# Nanobody design against YmgB/AriR

One phenylalanine sits on a strand in an otherwise helical site on the target, the biofilm development protein YmgB/AriR from Cyanophyceae. The binder is a 126-residue nanobody (VHH). All structures, and the effect of every change, are inferred from computational prediction rather than measured.

Target sequence: MRTSPNQSNLTISQIVERIVSSGKLARREHLMLTSAILSDDKISEEERYQINRVFDYLQTGRLKFVD

Starting nanobody: EVQLVESGGGLVQPGGSLRLSCAASGRTLNIYFMAWYRQAPGKGRELVAGILLEVLKYYADSVKGRFTISRDNAKNTLYLQMNSLRPEDTAVYYCVALRRYSPSGGGPGGPLLVYWGQGTLVTVSS

Predicted structure:
């Protein structure tokens, strides 16, 4: 099975786990996660929970912006 | 509940400047991200500029160097200084705020709450 090598292939959960485990957040990643929330796209309850984990880490100072 | 009220839109000639304001009122504690989005006729909404944690600023590539976002924490007011305006900047500009619902606690924060303003029209035309 082949997947396209573009951003549409990454799940929100995969992106969030990378961010949380590394402690590093690129501005483009923050914008992508924020856009998902703001456009009220059909994100699942699990995806919404995962995005909230990133914002929780931001508010508690656990992430460093790398851009 | 948070209410956002935009102002400062209007008609301006190309090359001109405008300053947009967005006054936030109500339960404004824990607003951690505010931004300006814009929507031109027949197009979707796009990010113009945002400010995260009151210090970290974001800009769309199309406005970098021309627009400046800032926030006055004492007044809970977000600003967008728009210089060197172009006809393609013509749009309704919307203020958005993201707030955490849950207060402090032992676990992860509560759901994110999204608030939009009513919009203010900017027209850049000869």
């Amino acid at each position: 099975m082949r997947t396209s090598p573009n951003q549409s292939n990454l799940t929100i959960s995969q992106i969030v786990e990378r961010i949380v485990s590394s402690g590093k957040l690129a501005r483009r990643e923050h914008l992508m996660l924020t856009s998902a929330i703001l456009s009220d796209d059909k994100i699942s309850e699990e995806e919404r929970y995962q995005i909230n984990r990133v914002f929780d880490y931001l508010q508690t100072g656990r992430l460093k912006f790398v851009d | 509940e948070v209410q956002l009220v935009e102002s400062g839109g209007g008609l301006v000639q190309p090359g001109g400047s405008l300053r947009l304001s967005c006054a936030a009122s109500g339960r404004t504690l824990n607003i951690y991200f505010m931004a300006w989005y814009r929507q031109a006729p027949g197009k979707g909404r796009e990010l113009v500029a945002g400010i995260l944690l009151e210090v970290l600023k974001y800009y769309a590539d199309s406005v970098k160097g021309r627009f400046t976002i800032s926030r006055d924490n004492a007044k809970n007011t977000l600003y967008l200084q728009m210089n060197s305006l172009r006809p393609e900047d013509t749009a309704v500009y919307y203020c958005v705020a993201l707030r955490r619902y849950s207060p402090s606690g032992g676990g992860p924060g509560g759901p994110l709450l999204v608030y939009w303003g009513q919009g203010t029209l900017v027209t850049v035309s000869s």

Numbering is sequential along each chain and follows no antibody scheme. At the start, the binder's CDR2 loop covers that phenylalanine, target Phe65, while CDR1, CDR3 and several framework residues lie against the helices. Each variant is made from, and compared with, the baseline, meaning the best design so far.

1. With Phe33His, predicted binding weakens. In the baseline, this CDR1 phenylalanine rests against target His30 and Thr34. The variant cannot be placed on the target with confidence, so its contacts are unknown. A smaller, more polar ring may cover this stretch of helix less well. Phe33 stays.

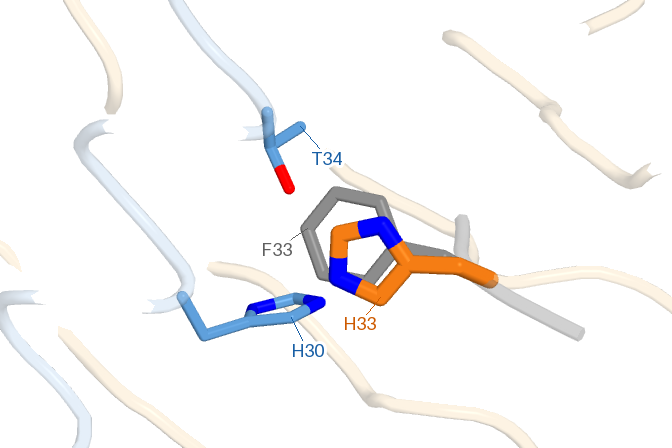
Phe33His laid onto the earlier design's pose, with the old side chain in gray, the new one in orange, and target His30 and Thr34 in blue. Only one of the repeated predictions is pictured each time, with dashes for its possible hydrogen bonds; some don't hold up in repeat predictions, and the text doesn't count them.

2. The change Tyr32His is predicted to be neutral for binding. The CDR1 tyrosine lies against target Phe55 and Gln59, whereas histidine reaches only Gln59. Losing the contact with Phe55 has no evident cost, which suggests that the tyrosine gains little overall from its position there. The baseline keeps Tyr32.

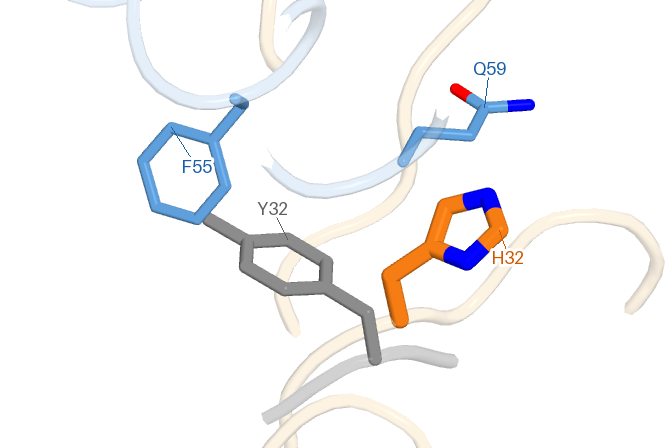
Tyr32His beside target Phe55 and Gln59.

3. The Tyr58Phe variant is modelled as an equivalent binder. This CDR2 tyrosine touches target Arg27, His30, Leu31 and Phe65, and hydrogen bonds to His30. Phenylalanine, which lacks the hydroxyl, retains only the packing against Arg27 and Leu31. The hydrogen bond therefore seems dispensable in this setting. The change is not carried forward.

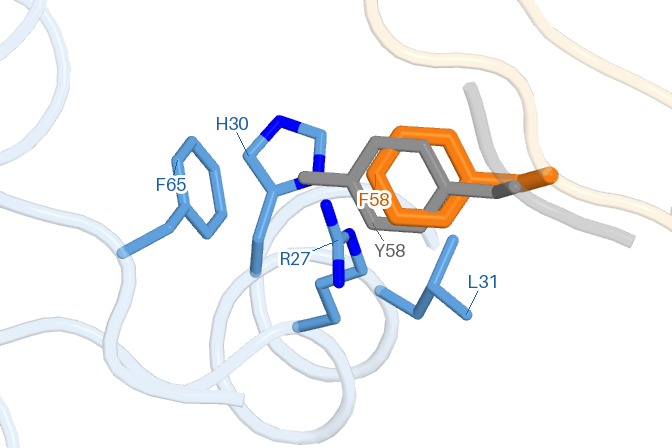
Tyr58Phe with target Arg27, His30, Leu31 and Phe65.

4. Pro108Ser leaves computed target engagement comparable to the baseline. The CDR3 proline only grazes target Tyr49 and Asp56, and serine just brushes Asp56. Nearby, the backbone of binder Gly109 gains a hydrogen bond to target Asp56, while that of binder Gly110 loses its bond to target Asn52. These shifts may offset each other. Pro108 stays.

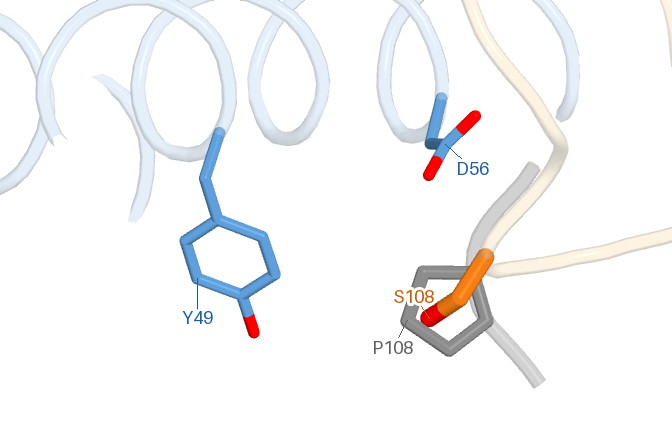
Pro108Ser near target Tyr49 and Asp56.

5. Set against the baseline, the Arg100Leu variant is predicted to bind tighter. The CDR3 arginine forms a salt bridge with target Asp56 and leans on Gln59. Leucine gives up the charge pair and settles against target Asn52, Phe55 and Asp56. New hydrogen bonds join binder Tyr32 to target His30, the binder Tyr101 backbone to target Asn52, and binder Ser102 to target Asp56. Binder Tyr32, Leu47 and Leu52 lose touch with target Gln59, Leu31 and Leu58, respectively. Exposed salt bridges often contribute little, and a compact nonpolar side chain beside target Phe55 plausibly seats the loop better. Arg100Leu enters the baseline.

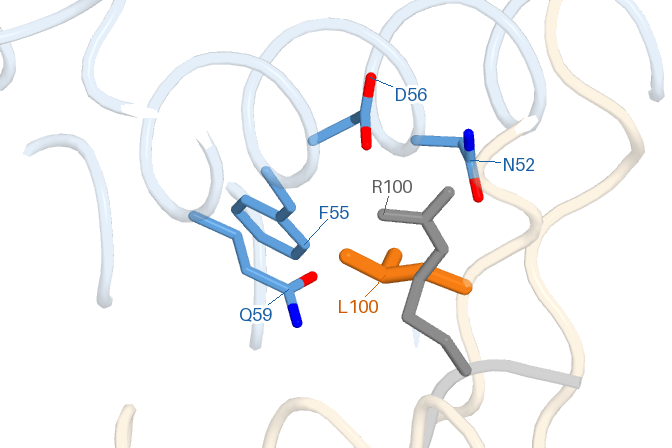
Arg100Leu with target Asn52, Phe55, Asp56 and Gln59.

6. The predicted effect of Leu52Asp on binding is detrimental. In the baseline, this CDR2 leucine sits against target His30. No reliable pose emerges for the variant, so there are no new contacts to compare. A likely cause is the cost of stripping water from a short, charged side chain in a spot that held a nonpolar one. The binder keeps Leu52.

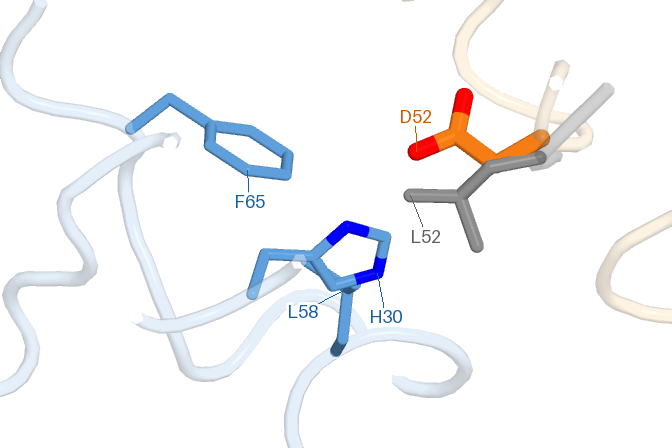
Leu52Asp with target His30, Leu58 and Phe65.

7. With Leu112Asn, modelled binding holds steady. The CDR3 leucine contacts target Ile37, Asn52 and Phe55; asparagine stays on Ile37 and hydrogen bonds to Asn52. Binder Leu98 takes up the contact with target Phe55, and binder Phe33 and Leu47 reach target Leu38 and Leu31, respectively. In exchange, the hydrogen bonds from binder Tyr101 and Ser102 disappear, and binder Trp116 leaves target Leu38. The gains and losses appear to balance, and Leu112 stays.

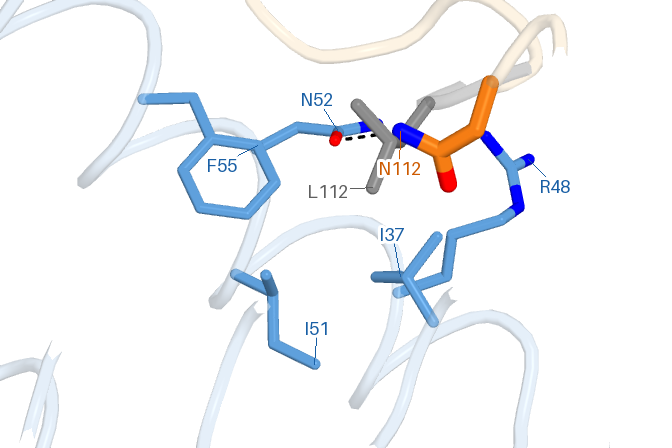
Leu112Asn among target Ile37, Arg48, Ile51, Asn52 and Phe55.

8. The change Ser102Gly is computed to be neutral for binding. The CDR3 serine hydrogen bonds to target Asp56, while glycine makes no lasting contact with the target. Elsewhere, binder Tyr32 gains packing against target His30 and Leu58. Either that compensates, or the serine's bond is worth little in competition with water. The baseline is unchanged.

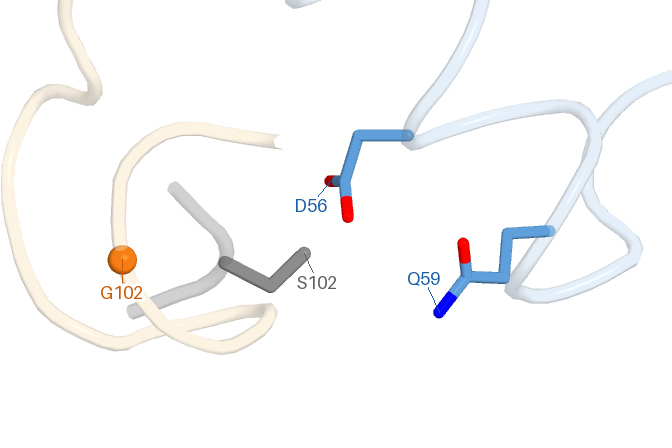
Ser102Gly near target Asp56 and Gln59.

9. The Tyr58Leu variant is predicted to be an equivalent binder. Leucine keeps the tyrosine's contact with target Arg27 and adds Phe65, but gives up Leu31 and His30, including the hydrogen bond. Binder Tyr32 meets target Leu58, binder Val114 meets target Ile37, and a backbone hydrogen bond links binder Leu112 to target Arg48, while binder Leu98 leaves target Leu38. Together with Tyr58Phe, this suggests that the position requires neither the hydroxyl nor the ring. Tyr58 is retained.

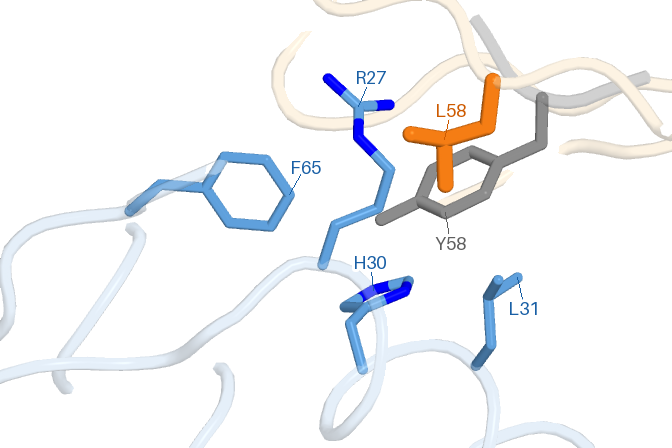
Tyr58Leu with target Arg27, His30, Leu31 and Phe65.

10. Leu52Phe gives modelled target engagement comparable to the baseline. Both side chains rest on target His30, and in the variant binder Leu98 and Val114 also reach target Ile37. Compared with the aspartate result, this suggests that the CDR2 position tolerates extra nonpolar bulk more readily than a negative charge. The change is not adopted.

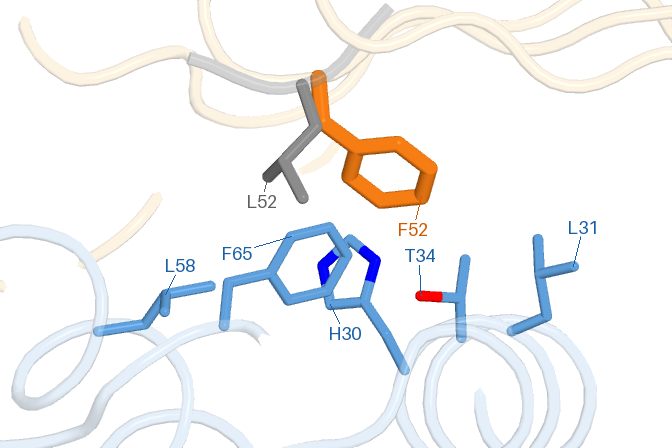
Leu52Phe among target His30, Leu31, Thr34, Leu58 and Phe65.

11. Versus the baseline, the Leu56Ile variant is expected to bind tighter. This CDR2 residue lies against target Phe65 before and after, and no contact is gained or lost elsewhere, so the contacts do not explain the result. Isoleucine branches closer to the backbone and might fit the aromatic ring better or steady the loop. Leu56Ile joins Arg100Leu in the baseline.

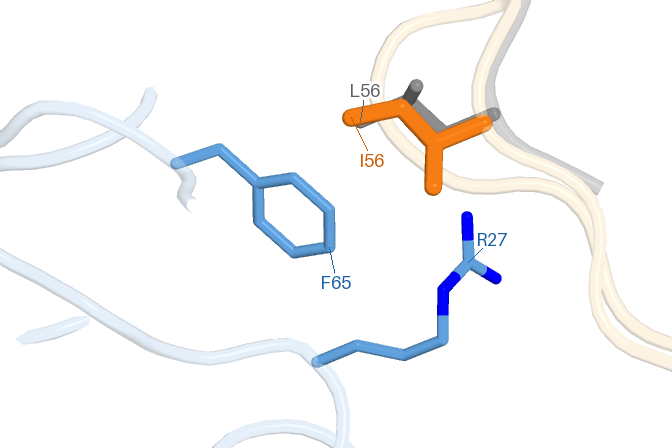
Leu56Ile beside target Arg27 and Phe65.

12. The computed effect of Tyr101Phe on binding is neutral. This CDR3 residue hydrogen bonds to target Asn52 through its backbone, and the bond survives removal of the side-chain hydroxyl. A backbone hydrogen bond also appears between binder Leu112 and target Arg48, without evident benefit. Tyr101 stays.

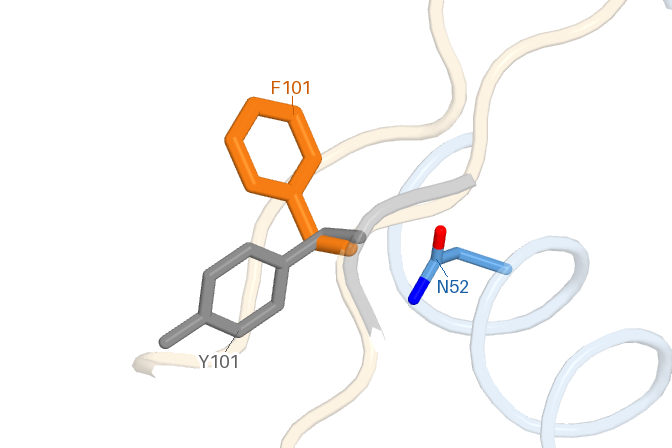
Tyr101Phe next to target Asn52.

13. With Tyr101Arg, predicted binding holds steady. Arginine replaces an aromatic ring with a long, positively charged side chain, yet it keeps the same backbone hydrogen bond to target Asn52. This fits a position that engages the target mainly through its main chain. The baseline again keeps tyrosine.

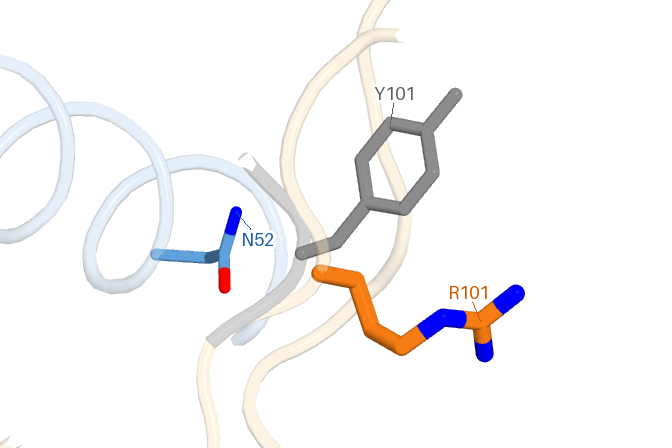
Tyr101Arg next to target Asn52.

14. The change Tyr101Met is predicted to destabilize binding. Methionine has no persistent contact with the target, and the backbone bond to target Asn52 is gone. Binder Ser102 also loses its hydrogen bond to target Asp56, and binder Pro111 comes off target Tyr49. The side chain may therefore influence how CDR3 sits. Leu112Asn loses the same hydrogen bonds without penalty, perhaps because it gains packing elsewhere, which this variant does not. The change is dropped.

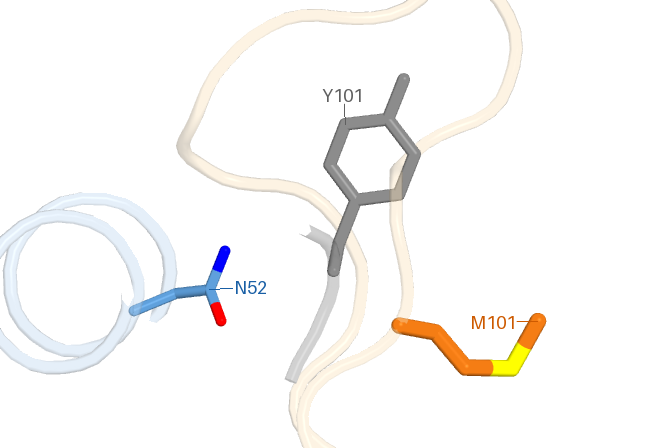
Tyr101Met next to target Asn52.

15. The Tyr32Ile variant is modelled as a greatly improved binder. In the baseline, the CDR1 tyrosine hydrogen bonds to target His30 and touches His30, Phe55 and Leu58; isoleucine contacts only Phe55. Binder Leu112 gains the backbone bond to target Arg48 and binder Val114 reaches target Ile37, while binder Ser102 loses its bond to target Asp56. Both gains also occur with the neutral Tyr58Leu, so the contacts alone do not explain so large an effect. Since histidine brought no benefit here in the starting design, a compact aliphatic side chain may be what suits target Phe55. Tyr32Ile enters the baseline.

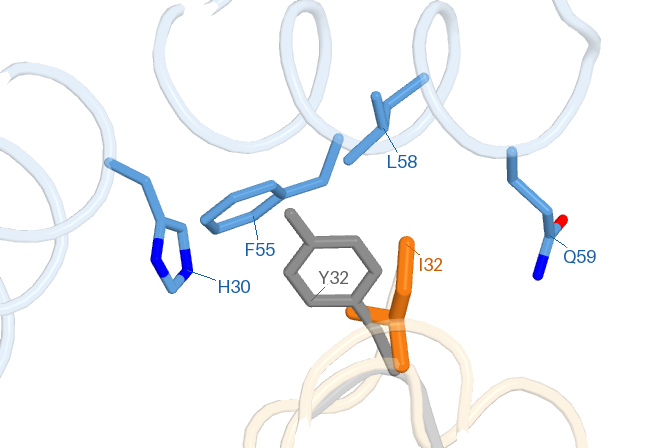
Tyr32Ile with target His30, Phe55, Leu58 and Gln59.

16. The predicted effect of Leu52Ile on binding is detrimental. In this baseline the CDR2 leucine touches target His30, Leu58 and Phe65, and isoleucine no longer reaches Leu58. Binder Tyr58 also loses its contacts with target Arg27 and His30, including the hydrogen bond. New packing of binder Ile32 on target Gln59 and binder Leu98 on target Thr34 does not make up the difference. As phenylalanine was tolerated earlier, branching next to the backbone may be what unsettles CDR2 here. Leu52 stays.

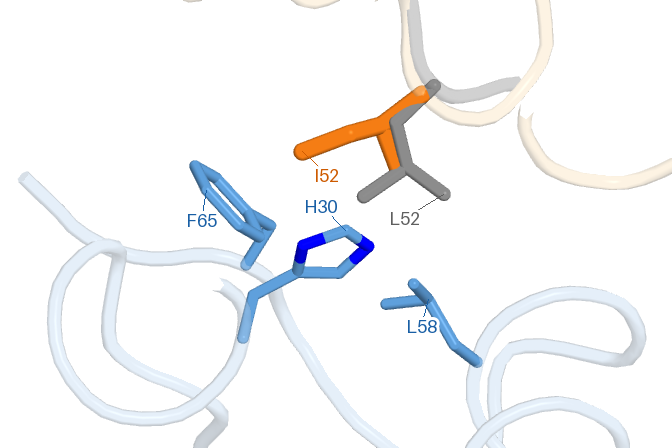
Leu52Ile with target His30, Leu58 and Phe65.

The best design overall is Tyr32Ile+Leu56Ile+Arg100Leu. Its predicted binding is far better than that of the starting nanobody, although confidence in the modelled interface is moderate.

Final nanobody: EVQLVESGGGLVQPGGSLRLSCAASGRTLNIIFMAWYRQAPGKGRELVAGILLEVIKYYADSVKGRFTISRDNAKNTLYLQMNSLRPEDTAVYYCVALRLYSPSGGGPGGPLLVYWGQGTLVTVSS

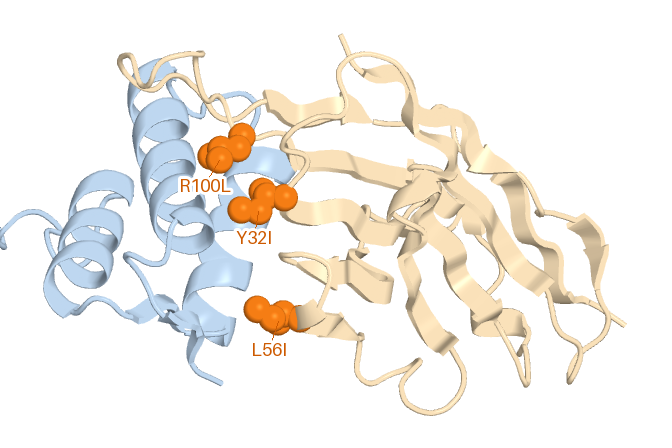
The whole final complex, with the target in pale blue, the binder in pale orange, and the side chains changed by Tyr32Ile+Leu56Ile+Arg100Leu as orange spheres.

Against this target, the predictions favor compact aliphatic side chains on the site's phenylalanines: binder Ile32 and Leu100 on target Phe55, and binder Ile56 on target Phe65. Around target His30, they favor phenylalanine at binder position 33 and leucine or phenylalanine at 52, while tyrosine, phenylalanine and leucine all serve at 58. Binder Tyr37, Val96, Val114 and Trp116 cover target Leu38, though no variant tests them. CDR3 adds backbone hydrogen bonds from binder Tyr101 and Gly110 to target Asn52, and from binder Leu112 to target Arg48.

The predictions disfavor histidine at binder position 33, aspartate or isoleucine at 52, and methionine at 101. They give little reason to preserve the salt bridge from binder Arg100 or the hydrogen bonds from binder Tyr58 and Ser102. What they favor most is nonpolar packing shaped to each position, since the same leucine-to-isoleucine change helps at binder position 56 and hurts at 52.